User: What can a binder grip on a helical surface where small alanines and a leucine lie among polar and charged side chains? The target is a RidA family protein from Pseudomonadota, and the design is a 64-residue minibinder.

Target: MPIHHIAAPPHIKTPPLSFGTRVGDLLFISGIPGFDAHGNLPDDFEAQFANVVTNFTRVLTEGGASLRDLVKVNVLLTRANDVAVMNRLYAAAFGPAPYPARTTCVVVALPDPKMLIEIEGVAAIATT

Starting binder: GEWYPEVFKFKRKNKNGKEVELTLIIIHEPKGIMAFVVSDDSDNPVRMKPGQTIEDIIEEILNQ

The predicted pose of the binder on its target:
């Protein structure tokens, strides 16, 4: 089966990765950080979360999917104190129930010290 | 169209007269907006439904 690659926007510097890959009915989405339109990371957690949702949704849409097609989500945080606010924002953005399967981790660091959150996932696109 | 989330933080009094901090998030999508508000005093965010305004969801969360 051919693999289709979704590139990062042209003004966003990225490591060697595709923002998403699609093979058949599955869309795999890289860990997406909270960059704004200019490639900057705001200091505020809620602002980074909003940017993650925006960036993640763009990859979904380009891959032919939506947030409602998610089957698995991994949420990576750098601060344990952000878990509660993340869950409130997550429920608003990814809801209503049912929710995709989810892993939540608090990690020592993400690749940029300003990154507070990164979200990755897998979507399943329905076929007839 | 340009996509940029808007995040607003402001203080309001809730139904009990307590000053709380609200965070309003507006995400622009091709088919419209996703707007929701969270409170430092509540575990239950409010997402804007069809027919609601931004002020409607602010009032809803303040009355939780």
């Amino acid at each position: 089966m051919p693999i289709h690659h979704i590139a990062a926007p042209p003004h966003i510097k990225t490591p060697p990765l595709s923002f998403g890959t699609r093979v058949g009915d599955l869309l795999f989405i890289s860990g997406i950080p909270g960059f704004d339109a200019h490639g900057n990371l705001p200091d505020d957690f809620e602002a980074q979360f909003a940017n993650v949702v925006t960036n993640f949704t763009r990859v979904l849409t380009e891959g032919g999917a939506s947030l409602r097609d998610l089957v698995k989500v991994n949420v990576l945080l750098t601060r344990a104190n952000d878990v509660a606010v993340m869950n409130r924002l997550y429920a608003a953005a990814f809801g209503p129930a049912p929710y995709p399967a989810r892993t939540t981790c608090v990690v020592v660091a993400l690749p940029d010290p300003k990154m507070l959150i990164e979200i990755e996932g897998v979507a399943a696109i329905a076929t007839t | 169209g340009e996509w940029y989330p808007e995040v607003f933080k402001f203080k309001r009094k809730n139904k009990n007269g307590k000053e709380v901090e609200l965070t309003l998030i507006i995400i622009h999508e091709p088919k419209g907006i996703m707007a929701f508000v969270v409170s430092d005093d509540s575990d239950n965010p409010v997402r804007m439904k069809p027919g609601q305004t931004i002020e409607d969801i602010i009032e809803e969360i303040l009355n939780q």

Model: Alanines offer little to wrap around, so a binder has to fit closely while leaving polar groups access to a partner or to water. Every structure and binding effect described here is computed, not measured.

User: The first step mutates the binder with F36E in strand 3 and R47L in a loop. What happens?

Model: Predicted binding is far weaker than for the starting design, which remains the baseline. Binder F36 lies against target L89, A92 and A93, while binder R47 hydrogen-bonds to the target backbone at A92, A93 and G95. The mutant cannot be placed reliably. A charge facing a nonpolar patch and the loss of a hydrogen-bond donor could each hurt.

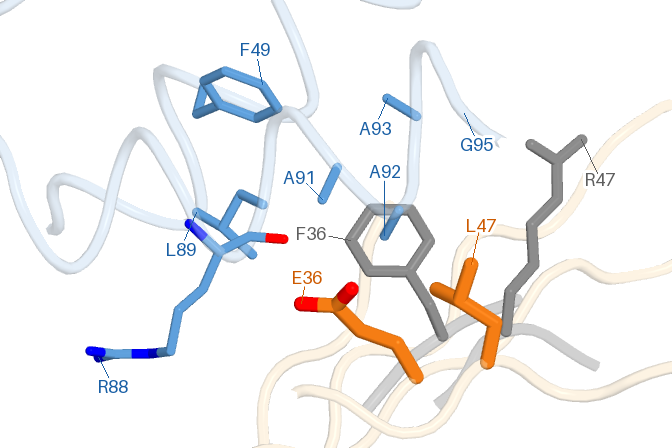
F36E and R47L near target L89, A92, A93 and G95, with old side chains gray, new ones orange and target residues blue. Each close-up shows one of several predicted models, with close polar atoms joined by dashes; the text goes by what most predictions agree on, which may be fewer bonds.

User: What about M34R with F36I, both in strand 3?

Model: This pair is computed to be strongly unfavorable and is dropped. In the baseline, binder M34 joins F36 against target A93. No dependable complex emerges for the mutant, so the cause could be arginine's charge, the missing aromatic ring, or both.

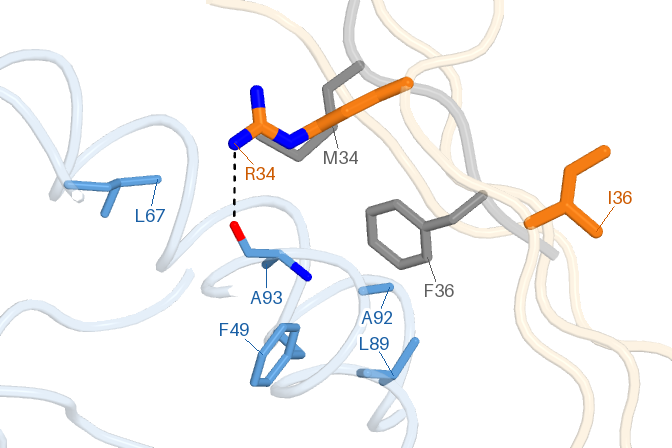
M34R and F36I beside target F49, L67, L89, A92 and A93.

User: And R47K alone?

Model: Predicted binding is about the same, so arginine stays. Lysine keeps the hydrogen bond to the backbone of target A92 but loses those to A93 and G95. Another long, positive donor apparently serves adequately.

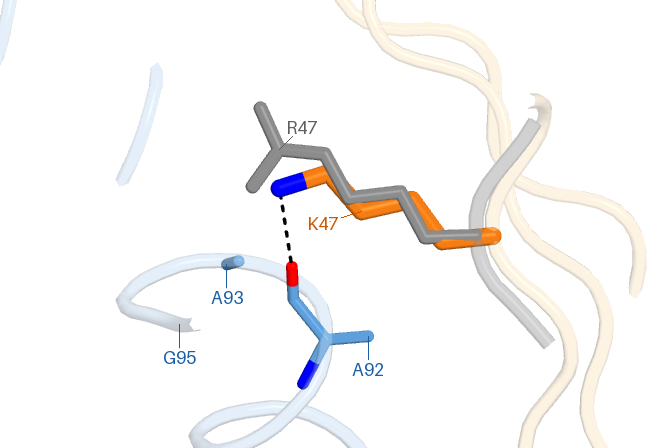
R47K with target A92, A93 and G95.

User: How does the loop mutation D43E fare?

Model: It is computed to be roughly neutral and is not kept. Binder D43 forms a salt bridge with target R88, whereas the longer glutamate only grazes it. That ion pair may contribute little, as is common where water competes.

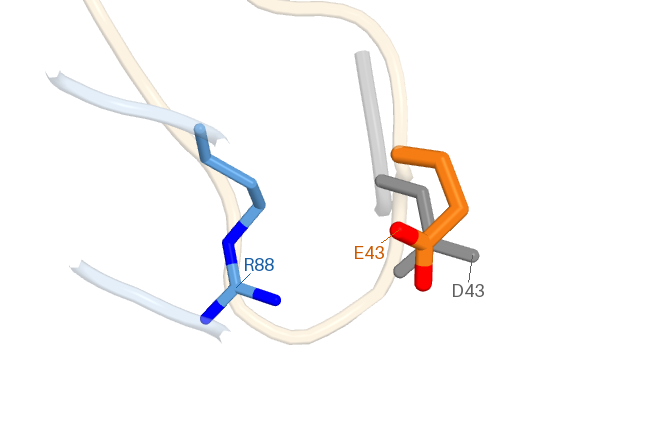
D43E next to target R88.

User: Suppose Y4K in strand 1 comes with F36L?

Model: Predicted binding is weaker, and the baseline stands. Binder Y4 rests on target D36 and A37, and binder F36 covers the patch around target L89. Both rings disappear together and the mutant's placement is uncertain, so neither mutation can take the blame alone.

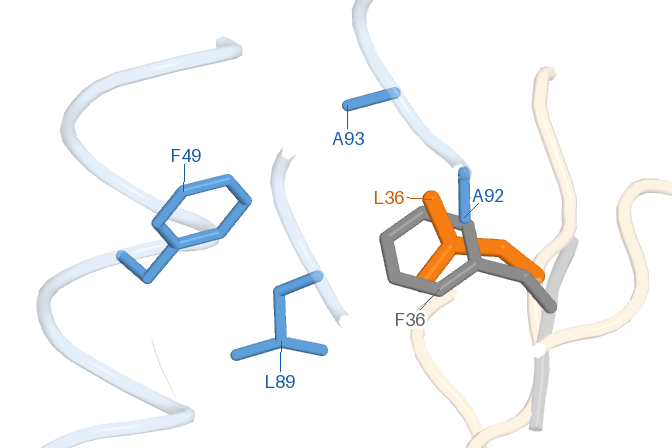
F36L among target F49, L89, A92 and A93.

User: What does V7I in strand 1 do alongside D43E?

Model: Predicted binding hardly moves, and neither is retained. Binder V7 touches target E46 and A47, while isoleucine touches only A47, so the added carbon finds no new partner. Glutamate again gives up the salt bridge to target R88.

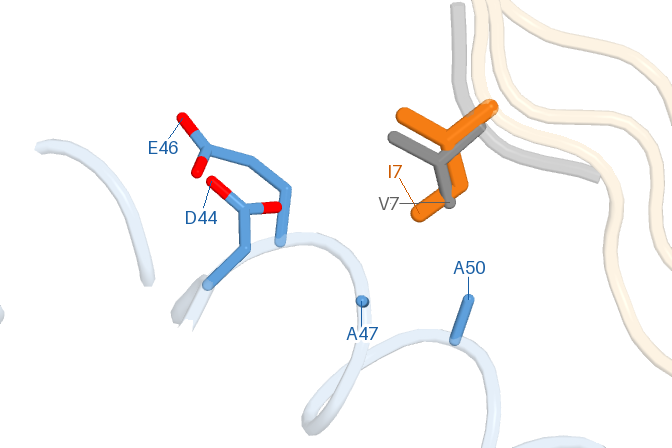
V7I with target D44, E46, A47 and A50.

User: And S39A in strand 3?

Model: The computed effect is negligible, so serine stays. Either side chain merely brushes target R88. Elsewhere, binder K9 gains packing against target E46 and binder I25 against target A50, while binder W3 loses its packing against target R58.

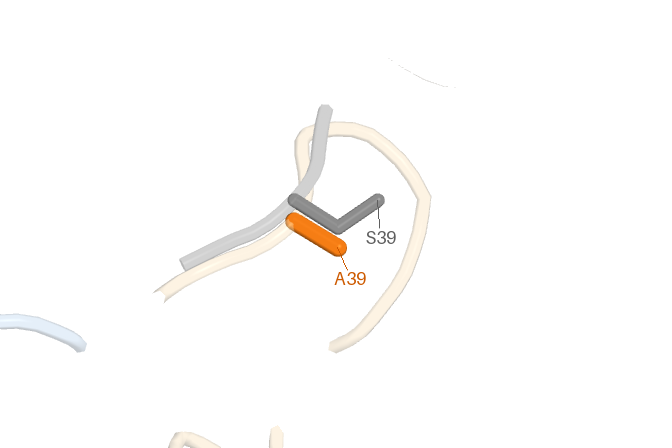
S39A, with no target residue near enough to draw.

User: What if the mutation is D43N?

Model: Predicted binding is essentially unchanged, and the baseline is kept. Neutral asparagine trades the salt bridge for a glancing contact with target R88, further suggesting that the charge here is dispensable.

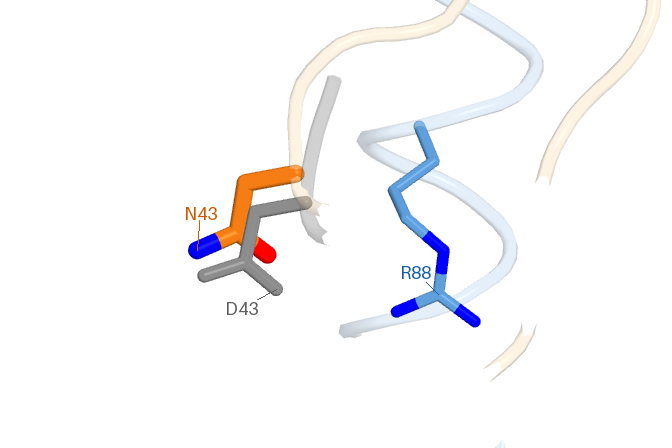
D43N beside target R88.

User: What comes of P5S in strand 1?

Model: Predicted binding is far stronger, and this becomes the baseline. Proline sits against target A50, N51 and T54. Serine keeps the A50 contact and hydrogen-bonds to N51, which proline's side chain cannot do.

The surroundings shift too. Binder W3 gains target T57 and T61 but loses its backbone hydrogen bond to target R58. Binder I25 replaces I27 against target A50, and binder M34 leaves target A93. The gain may reflect both the new hydrogen bond and a strand freed from proline's constraint.

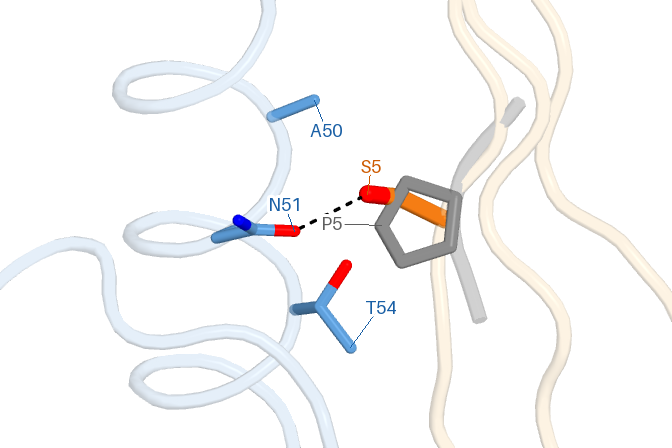
P5S facing target A50, N51 and T54.

User: From that baseline, how about T23S in strand 2 with R47H?

Model: The combination is computed to be unfavorable and is discarded. Binder T23 leans on target E46, which serine scarcely reaches. Binder R47 now hydrogen-bonds to the backbone of target A91 and A92 and lies along A92, G95 and P96, while histidine keeps only the A92 hydrogen bond. Either loss could matter.

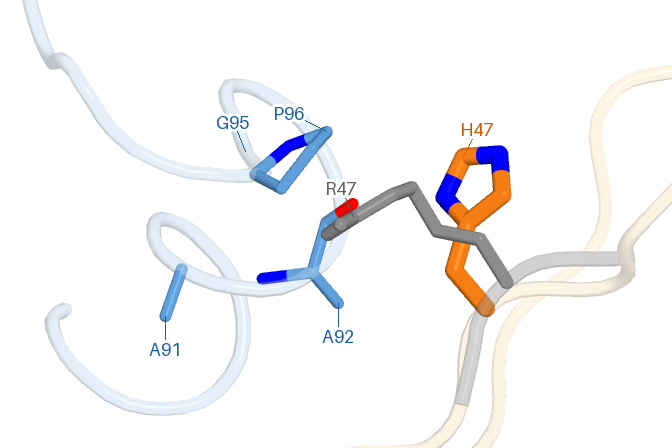
R47H near target A91, A92, G95 and P96.

User: What does Y4R do in strand 1?

Model: Predicted binding stays level, so tyrosine remains. In this baseline it only skims target T54, and arginine does likewise.

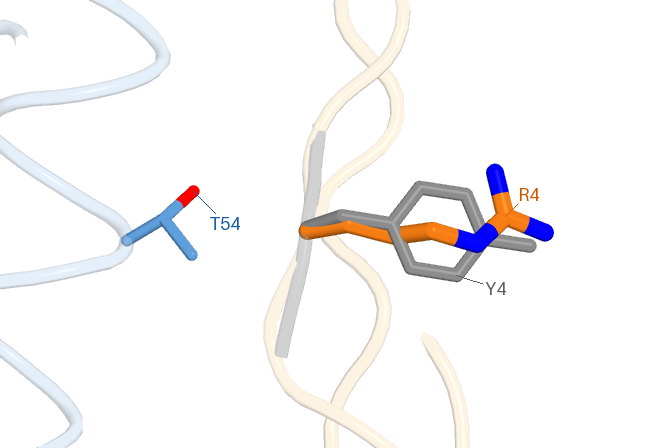
Y4R alongside target T54.

User: And E55K, in the binder's helix?

Model: The charge reversal is computed to be about neutral and is not adopted. Neither side chain makes lasting contact with the target.

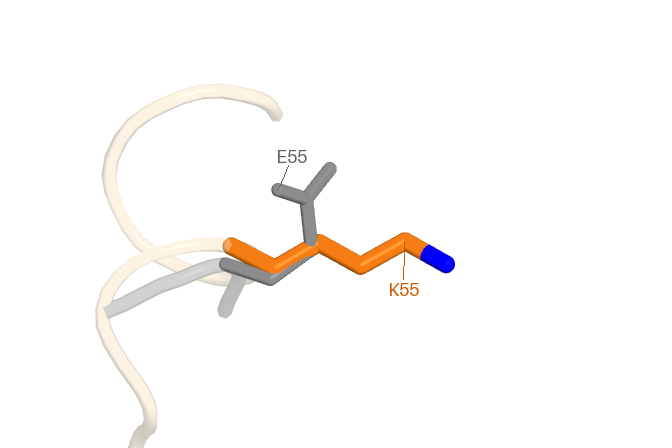
E55K, with no target residue within drawing range.

User: How does T23I turn out?

Model: It is computed to be favorable and joins P5S in the baseline. Isoleucine preserves the contact with target E46 and also reaches target L89. Replacing threonine's hydroxyl with a larger hydrocarbon group plausibly extends the binder's cover of the nonpolar patch.

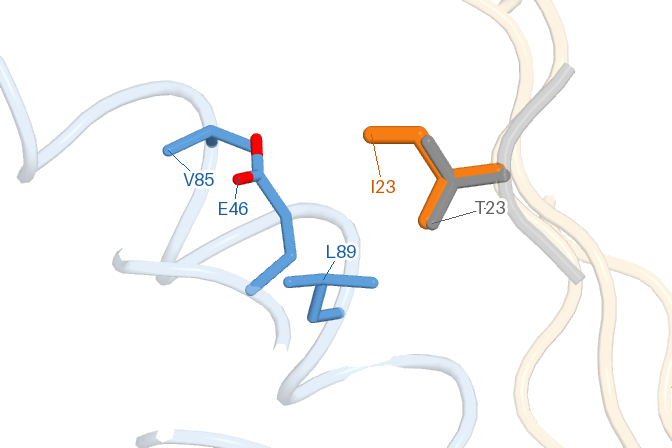
T23I with target E46, V85 and L89.

User: What about W3F, in the loop before strand 1?

Model: Predicted binding is much weaker, so tryptophan stays. It spans target T54, T57, R58 and T61, and phenylalanine keeps all but T54. The larger ring system probably covers this stretch of helix more fully, though the lost contact may not explain so large a drop.

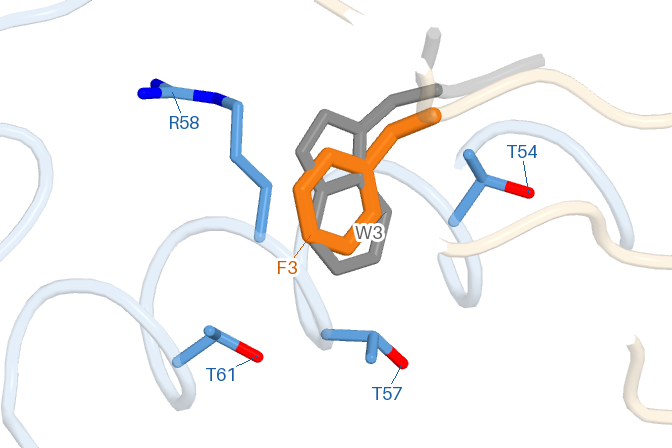
W3F against target T54, T57, R58 and T61.

User: And R47M?

Model: Weaker binding is predicted, and the mutation is left out. Arginine hydrogen-bonds to the backbone of target A92 and contacts A92, G95 and P96, whereas methionine touches only target A93. Since lysine is tolerated in an earlier step, a long, positive donor seems to suit the carbonyls at this helix end.

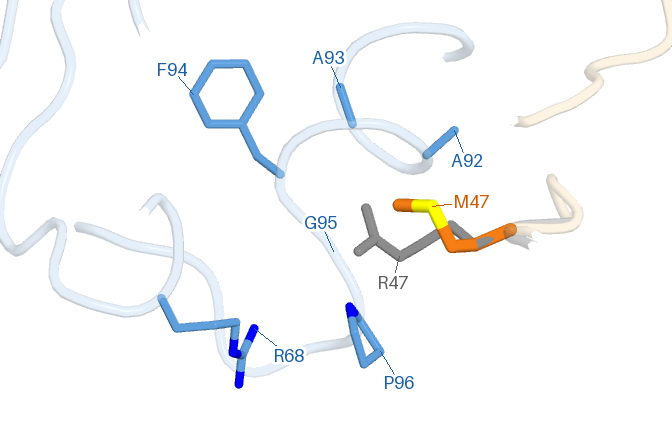
R47M near target A92, A93, G95 and P96.

User: What does Y4R give now that the binder carries I23?

Model: Again there is no appreciable change in predicted binding, and the baseline holds. Tyrosine has marginal contact with target A37 and T54, and arginine with T54 alone, so little seems to be at stake.

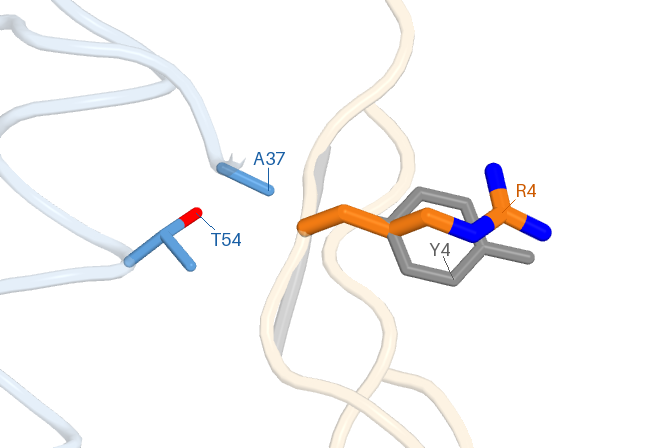
Y4R with target A37 and T54.

User: How do the loop mutations S42H and P45N fare together?

Model: Predicted binding is stronger, and both are carried forward. Binder S42 has no stable target partner, while histidine lightly touches target R88. Binder P45 contacts target A91 and A92, and asparagine retains only A92. These contacts do not explain the gain. A change in loop shape is possible, but neither mutation is tested alone.

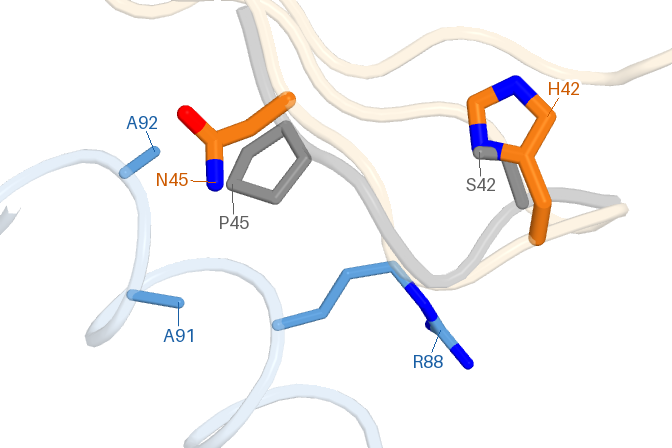
S42H and P45N beside target R88, A91 and A92.

User: Which design is best overall?

Model: The one carrying P5S, T23I, S42H and P45N. Its predicted binding is far stronger than the starting design's, and its interface is modelled with confidence.

Final binder: GEWYSEVFKFKRKNKNGKEVELILIIIHEPKGIMAFVVSDDHDNNVRMKPGQTIEDIIEEILNQ

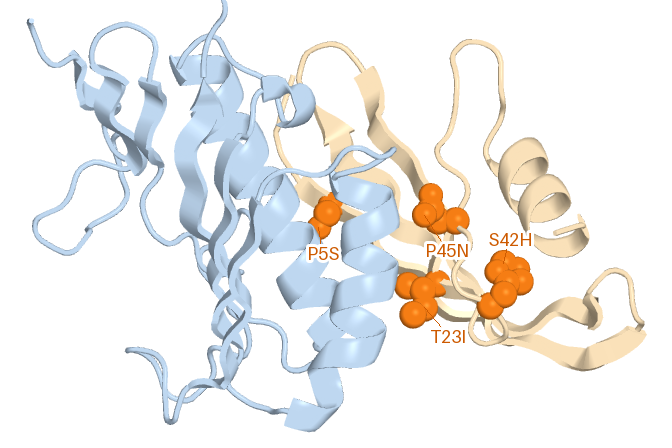
The final complex, with the target pale blue, the binder pale orange and side chains that differ from the start as orange spheres.

User: So what does this target want from a binder?

Model: The predictions favor a largely nonpolar sheet face laid across its helices. Binder I23, I25 and V38 gather around target L89, with isoleucine preferred to threonine at position 23. Binder I27 meets target V53 and T54, binder M34 meets target L67, and binder F36 covers target A92 and A93.

Around that face, they favor tryptophan at binder position 3, a small hydrogen-bonding serine at 5 opposite target N51, and a long, positive side chain at 47 near target A92. Binder H42 and N45 are supported only as a pair. Binder V7 contacts target E46 and A47, and binder K9 forms salt bridges with target D44 and E46, although no step tests that lysine.

The predictions argue against shrinking binder W3 to phenylalanine or replacing binder R47 with methionine. Keeping binder F36 is prudent, since every replacement comes with weaker predicted binding, though always alongside another mutation. The substitutions tried at binder positions 39, 43 and 55, like Y4R, offer little either way.